# Substitutions in a minibinder against a Necator americanus SCP protein

The target is an SCP domain-containing protein from Necator americanus.

Target sequence: MYQWAPFFLMLAFCRLGNFQEAPSCPENDQFTLNSTIRKQLYDRISKLSKPLKYDCGLESMGGLALNDPNKNMESLKPKKVLTYYVFGQSGANLERAIRLFVGKYRNEIKKLEKEEHFGCNYINANDKHQFICVFE

Starting binder: EIYGVEMDEKEFILFDELFDELEKANPEEREKILKEFREKKKDYPNFEDIAKIAEYDFAEEDQ

In silico complex, binder last:
């Protein structure tokens, strides 16, 4: 039991260790992110900082900020906030834009030590993919 | 603390073309493509940042 059970469990963990279950958020919220986009952002960010847990409230706060005509971020202080605006029209190269966003902040995300939760959002506006992630 | 970065159209096109080449390549070819990119594009302001983002992204795909 001891010799083979840890070995088999370790192999199963190795295949599952890079994935946590995709988070779900209430779809009736005004700023609920598309679940496919949330999964891609979550999967990539959680690989870089495994203690972080997804928070639908932070996702909603990020969405409110992105949809503000003035991009007012005062309600997010003192949280850590990452934004990235990438040229691109709606639907075009979205997966690649997500890779750019997370890749640009790779080192900043890996350096997070005190934060326990994060949430992200996205809109396409003004010919740009616009991303936000909020950490606390 | 709030961070913000914007990628303009020229930088995106440069990155998009690099990704297109890397997606078609095997790992050995990727090393050559990245080396050539760094040599040919060293005069662009953020070329190394673009190269590192692409390099790490394709290395993570192999995991």
């Amino acid at each position: 039991m001891y010799q083979w059970a840890p070995f088999f469990l370790m192999l199963a963990f190795c295949r599952l260790g890079n994935f946590q279950e995709a988070p779900s958020c209430p779809e009736n919220d005004q700023f609920t992110l598309n679940s496919t986009i949330r999964k891609q952002l979550y999967d990539r960010i959680s690989k870089l900082s495994k203690p972080l847990k997804y928070d639908c409230g932070l996702e909603s706060m990020g969405g409110l900020a992105l949809n503000d005509p003035n991009k007012n971020m005062e309600s997010l202080k003192p949280k850590k906030v990452l934004t990235y605006y990438v040229f691109g029209q709606s639907g075009a190269n979205l997966e690649r834009a997500i890779r750019l966003f997370v890749g640009k902040y790779r080192n900043e995300i890996k350096k997070l030590e005190k934060e326990e939760h994060f949430g992200c959002n996205y809109i396409n506006a003004n010919d740009k993919h616009q991303f936000i992630c909020v950490f606390e | 603390e709030i961070y913000g970065v914007e990628m303009d159209e020229k930088e995106f096109i440069l990155f998009d073309e690099l990704f297109d080449e890397l997606e078609k390549a095997n790992p050995e070819e990727r090393e050559k493509i990245l080396k050539e990119f760094r040599e040919k594009k060293k005069d662009y302001p953020n070329f190394e940042d673009i190269a590192k983002i692409a390099e790490y992204d394709f290395a993570e795909e192999d995991q």

Every structure and outcome here is a computed prediction, with nothing measured.

Trial 1. The starting binder, our first template, takes E to A at position 9, a first-helix site resting against the target's F87. The modelled interface is essentially unchanged. Alanine still touches F87, so the acid appears dispensable. The template stays.

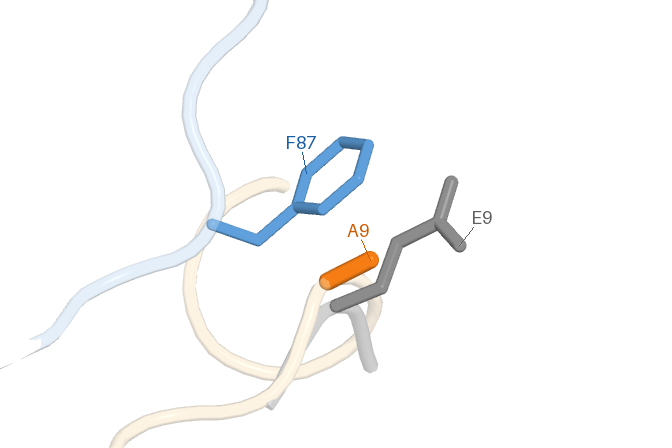
E to A at position 9 beside F87, with the old side chain gray, the new one orange and target residues blue. Throughout, dashed lines are the polar contacts of just the one model drawn; the text counts only contacts that most of the models share.

Trial 2. I to Q at position 53, in the third helix, replaces a side chain lying against the target's L100, G103 and K104. The modelled interface deteriorates. Glutamine only grazes the target and loses L100, probably because a polar amide suits this greasy patch poorly.

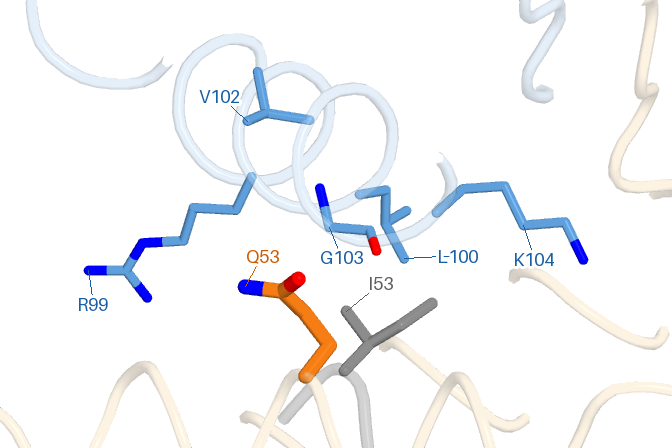
I to Q at position 53, with target R99, L100, G103 and K104.

Trial 3. The substitution is F to I at position 12, where the first helix meets the target's V86, N93 and L100. The modelled interface holds steady. Of those contacts, isoleucine keeps only V86, suggesting that the ring's full reach is optional. The template keeps phenylalanine.

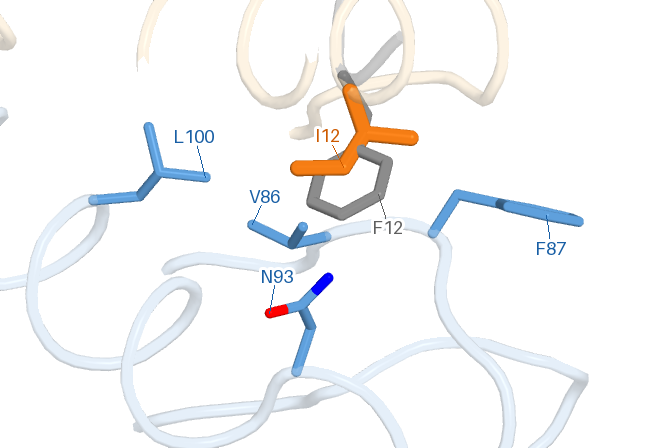
F to I at position 12, with target V86, F87, N93 and L100.

Trial 4. This trial combines E to R at position 9, F to L at position 15 and D to Q at position 57. The old residues touch the target's F87, touch L100, and form salt bridges with R44 and R99, respectively. The modelled interface deteriorates. Binder R9 keeps its contact and L15 adds target R96, while Q57 touches R99 without the bridges. Lost charge pairing may matter, but no substitution is isolated.

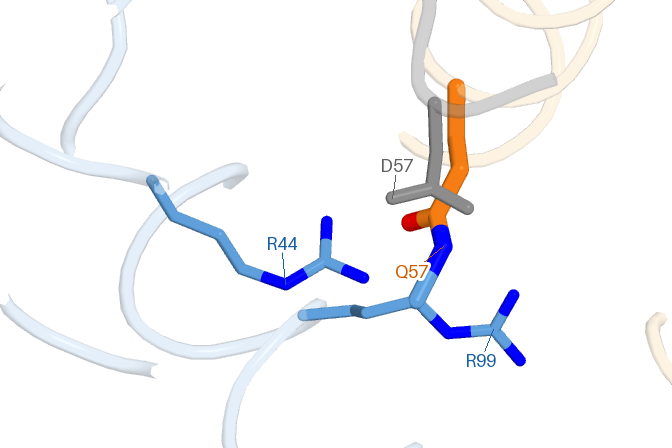
D to Q at position 57, with target R44 and R99.

Trial 5. Next come D to S at position 16, E to W at position 23 and D to E at position 49. The old acids pair with the target's R96, with R96 and R99, and with K104, respectively. Together, these make the modelled interface deteriorate. Binder E49 keeps its bridge, but S16 offers R96 only a hydrogen bond and W23 just brushes R99. Removing acids near these arginines is a plausible cause.

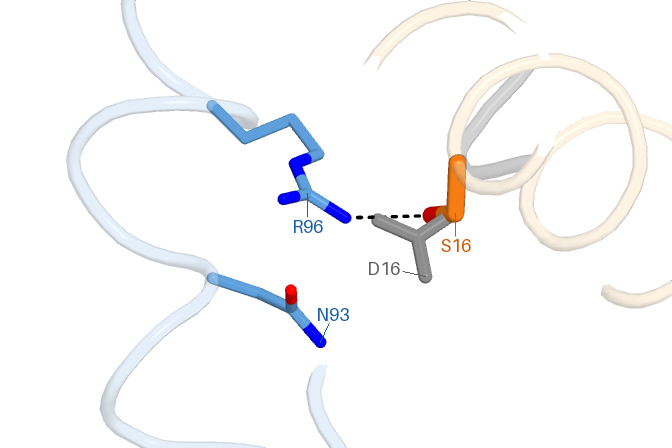
D to S at position 16, with target N93 and R96.

Trial 6. E to S at position 60 replaces a third-helix acid that pairs with the target's R106. The modelled interface improves, and this becomes the template. Serine hardly reaches the target, but binder Y56 gains contact with L48 and G103, and binder F15 with R96. The smaller residue may let the helix settle more snugly.

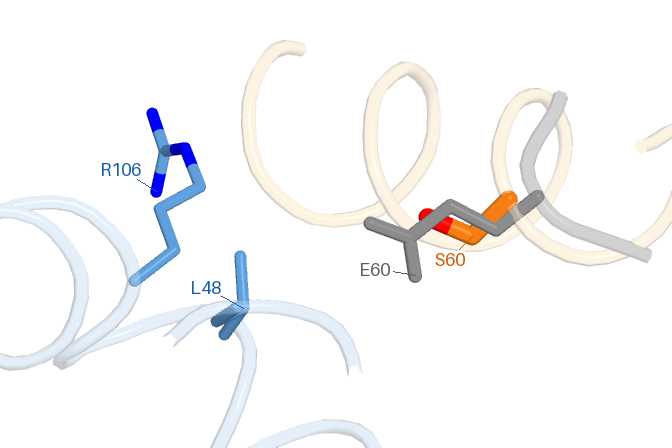
E to S at position 60, with target L48 and R106.

Trial 7. F to Y at position 19 adds a hydroxyl to a first-helix ring lying against the target's R96 and R99. The modelled interface deteriorates sharply. Tyrosine keeps both contacts, but binder E23 loses its bridge to R99 and binder Y56 leaves G103. The hydroxyl may disturb the fit, though the contacts hardly explain so large a drop.

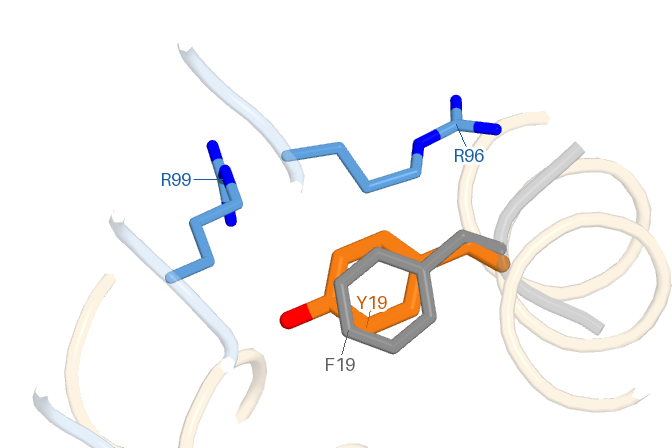
F to Y at position 19, with target R96 and R99.

Trial 8. The substitutions are E to L at position 1, F to L at position 19 and S to K at position 60. Binder E1 makes backbone hydrogen bonds to the target's K79 and V81 and a salt bridge to K80; F19 touches R96 and R99, and S60 skims K47. The modelled interface deteriorates. Binder L1 trades its bonds for packing, L19 loses R99, and K60 finds no stable partner. Any of these could contribute.

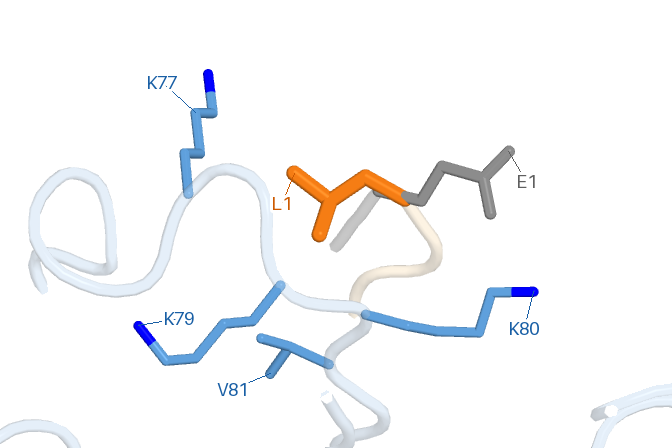
E to L at position 1, with target K77, K79, K80 and V81.

Trial 9. E to N at position 1 changes the tip of the binder's strand, bonded to the target's K79, K80 and V81. The modelled interface stays level, and the template stands. Asparagine touches K80 and keeps the backbone bond to V81, so the charge seems unnecessary.

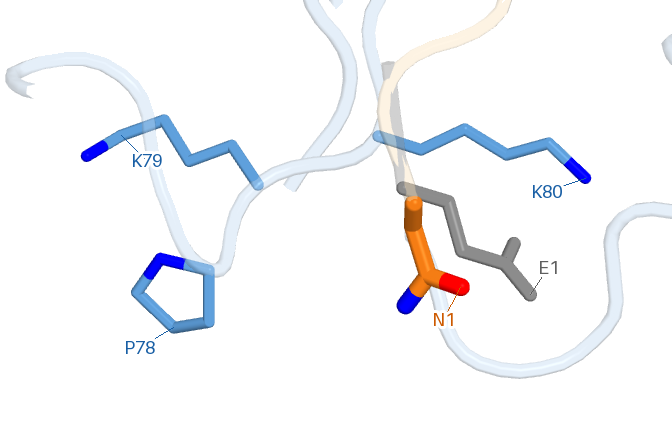
E to N at position 1, with target P78, K79 and K80.

Trial 10. This trial joins E to R at position 9, D to E at position 20 and K to R at position 52. The old residues touch the target's F87, pair with R96 and graze R106, respectively. The modelled interface deteriorates. Binder R9 still meets F87, but E20 loses the salt bridge and R52 has no lasting contact. The missing bridge is one candidate cause among the combined changes.

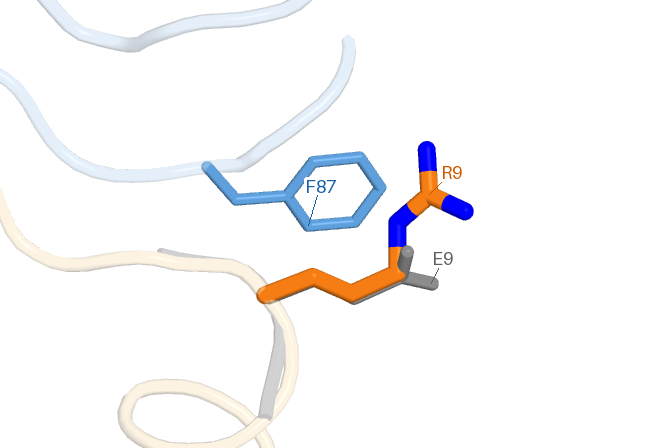
E to R at position 9, with target F87.

Trial 11. D to Y at position 57 puts a ring where the third helix forms salt bridges with the target's R44 and R99. The modelled interface deteriorates. Tyrosine touches R99 and G103 and hydrogen-bonds to their backbone, yet contacts loosen at binder M7 and F12. Its bulk may shift the binder.

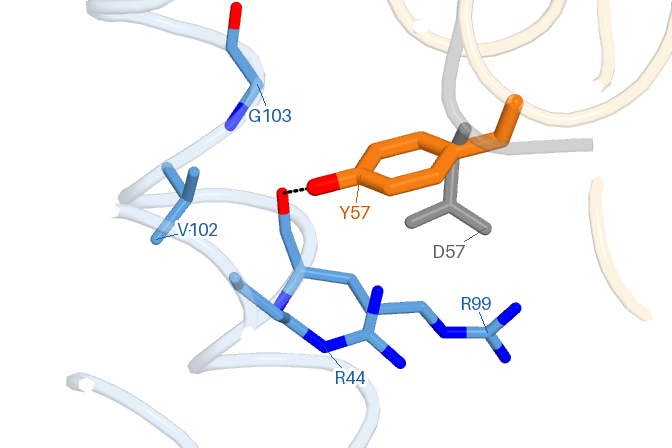
D to Y at position 57, with target R44, R99, V102 and G103.

Trial 12. With E to I at position 1, a hydrophobic residue replaces the acid bonded to the target's K79, K80 and V81. The modelled interface is about the same, so glutamate stays. As with asparagine, the backbone bond to V81 survives, and it probably matters more than the side chain.

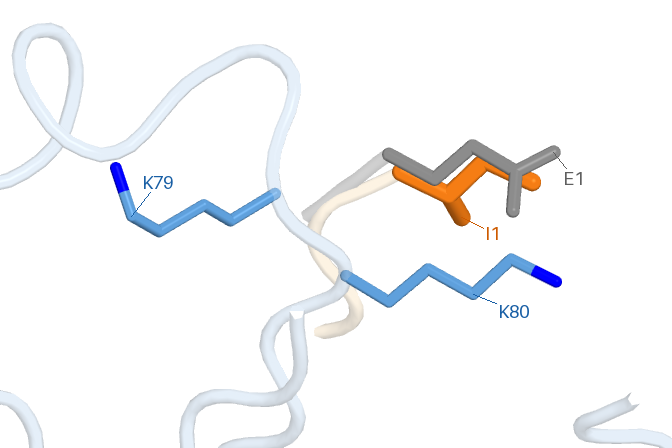
E to I at position 1, with target K79 and K80.

Trial 13. D to E at position 57 lengthens the acid paired with the target's R44 and R99. The modelled interface deteriorates. The bridges persist, so the contacts leave this unexplained. Glutamate, like tyrosine, may simply be too long here.

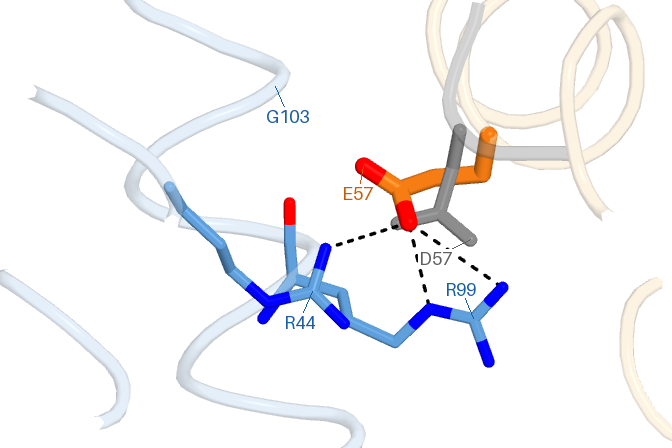
D to E at position 57, with target R44, R99 and G103.

Trial 14. Y to P at position 3 alters a strand residue that touches the target's K80, L82 and Y105 and makes backbone bonds to V81 and T83. The modelled interface changes little. Proline, lacking a backbone NH, retains only a bond to T83, and binder V5 loses its own bond there. The contacts do not explain this tolerance, and the template keeps tyrosine.

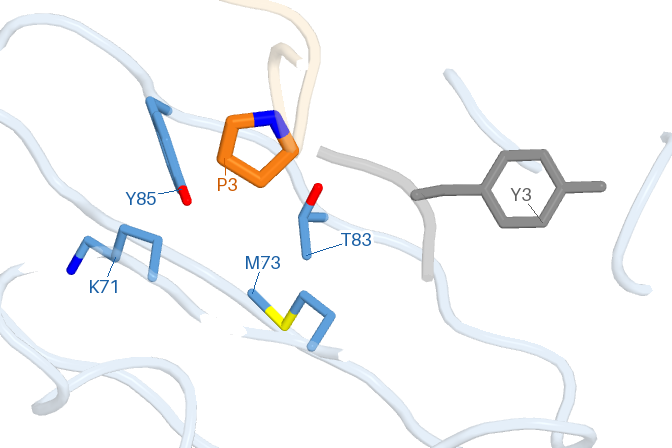
Y to P at position 3, the old binder overlaid on the new pose, with target K71, M73, T83 and Y85.

Trial 15. E to S at position 6 replaces a loop acid that lies against the target's Y85 and pairs with K128. The modelled interface holds level, leaving the template as it is. Serine keeps only Y85, suggesting that the bridge adds little.

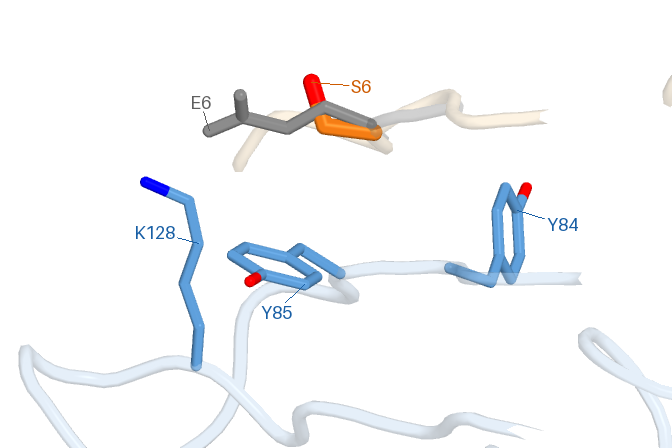
E to S at position 6, with target Y84, Y85 and K128.

Trial 16. F to H at position 12 swaps the ring that now touches the target's V86, F87, N93 and L100. The modelled interface barely moves, and phenylalanine stays. Histidine touches V86 and F87 and hydrogen-bonds to the F87 backbone. As with isoleucine, contact around V86 may be enough.

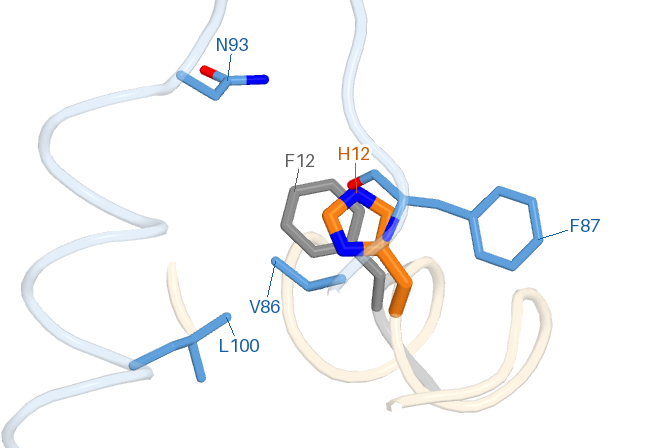
F to H at position 12, with target V86, F87, N93 and L100.

Trial 17. V to G at position 5 removes a loop side chain touching the target's Y84 and K104, at a site backbone-bonded to T83 and Y85. The modelled interface improves, giving a new template. Glycine keeps only the Y85 bond, while binder S60 gains a hydrogen bond with target K47. A more flexible loop may help the helices seat themselves, though that is an inference.

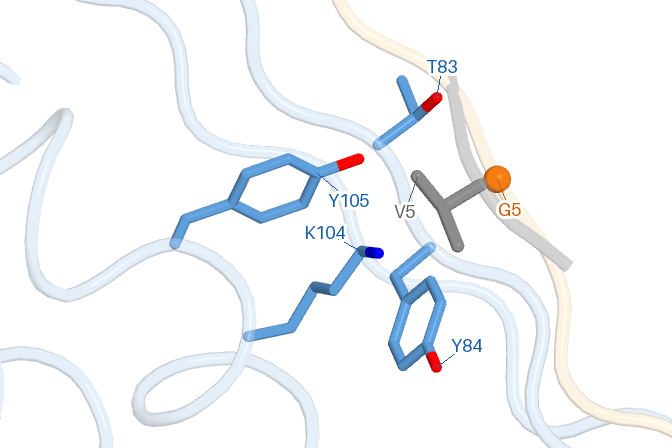
V to G at position 5, with target T83, Y84, K104 and Y105.

Trial 18. E to S at position 6 returns on this template, where glutamate still meets the target's Y85 and K128. Again the modelled interface is much the same, and the substitution is not kept. Serine touches Y85 and F87, and the K128 bridge once more looks expendable.

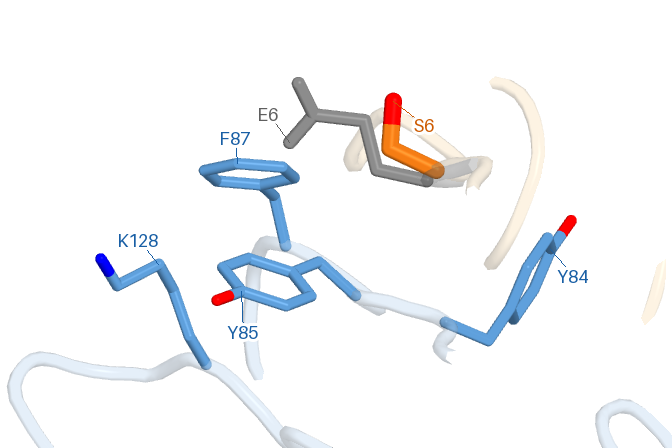
E to S at position 6, with target Y84, Y85, F87 and K128.

Trial 19. E to S at position 6 joins Y to N at position 56 and D to I at position 57. Binder E6 meets the target's Y85 and K128, Y56 touches L48, G103 and R106, and D57 pairs with R44 and R99. The modelled interface improves, and all three are kept. Binder S6 retains Y85, N56 hydrogen-bonds to the G103 backbone, and I57 nestles against R99 and L100. Binder E61 takes over the R44 bridge, and S60 bonds to R106. Since S6 alone was neutral, the gain probably comes from position 56, 57 or both.

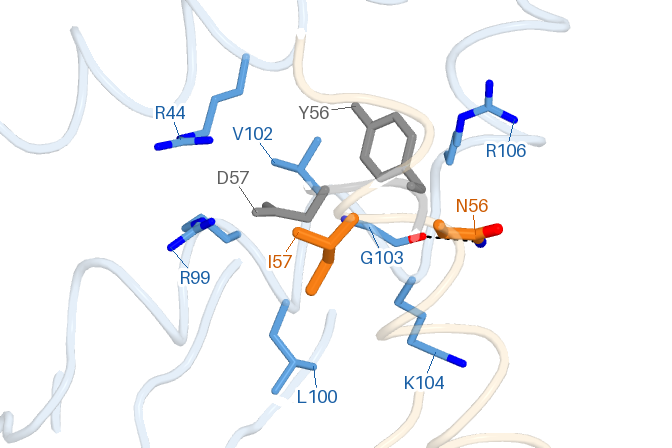
Y to N at position 56 and D to I at position 57, with target R44, R99, L100, G103 and R106.

This last template is the best design, carrying G5, S6, N56, I57 and S60. Its modelled interface is confidently predicted and greatly improved over the start.

Final binder: EIYGGSMDEKEFILFDELFDELEKANPEEREKILKEFREKKKDYPNFEDIAKIAENIFASEDQ

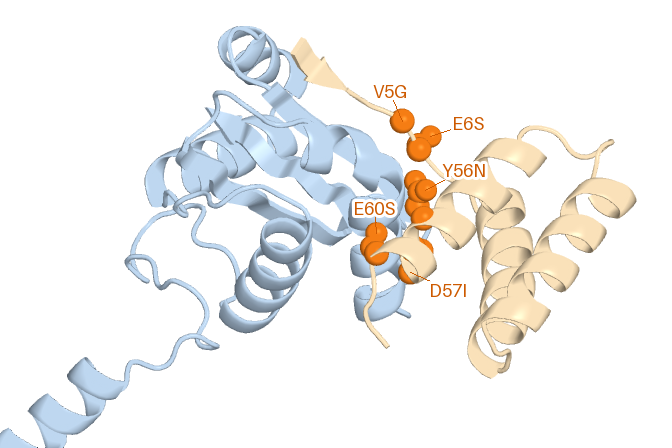
The final complex, with the target pale blue, the binder pale orange and changed side chains as orange spheres.

The predictions favor a binder whose opening strand and loop make backbone bonds along the target's V81 to F87. Side chains at binder positions 1, 3, 6, 9 and 12 tolerate change, and glycine is preferred to valine at position 5.

On the target's helical face, they favor hydrophobic I53 against L100 and phenylalanine at position 19 against R96 and R99. Binder acids D16, D20, E23 and E61 pair with the surrounding arginines, although none was changed alone. In the binder's third helix, serine suits position 60, and N56 with I57 works as a pair.

The substitutions to avoid are tyrosine at position 19 above all, glutamine at 53, and tyrosine or glutamate at 57. Salt bridges alone are a poor guide here, since the modelled interface improves in trials that remove them at positions 57 and 60.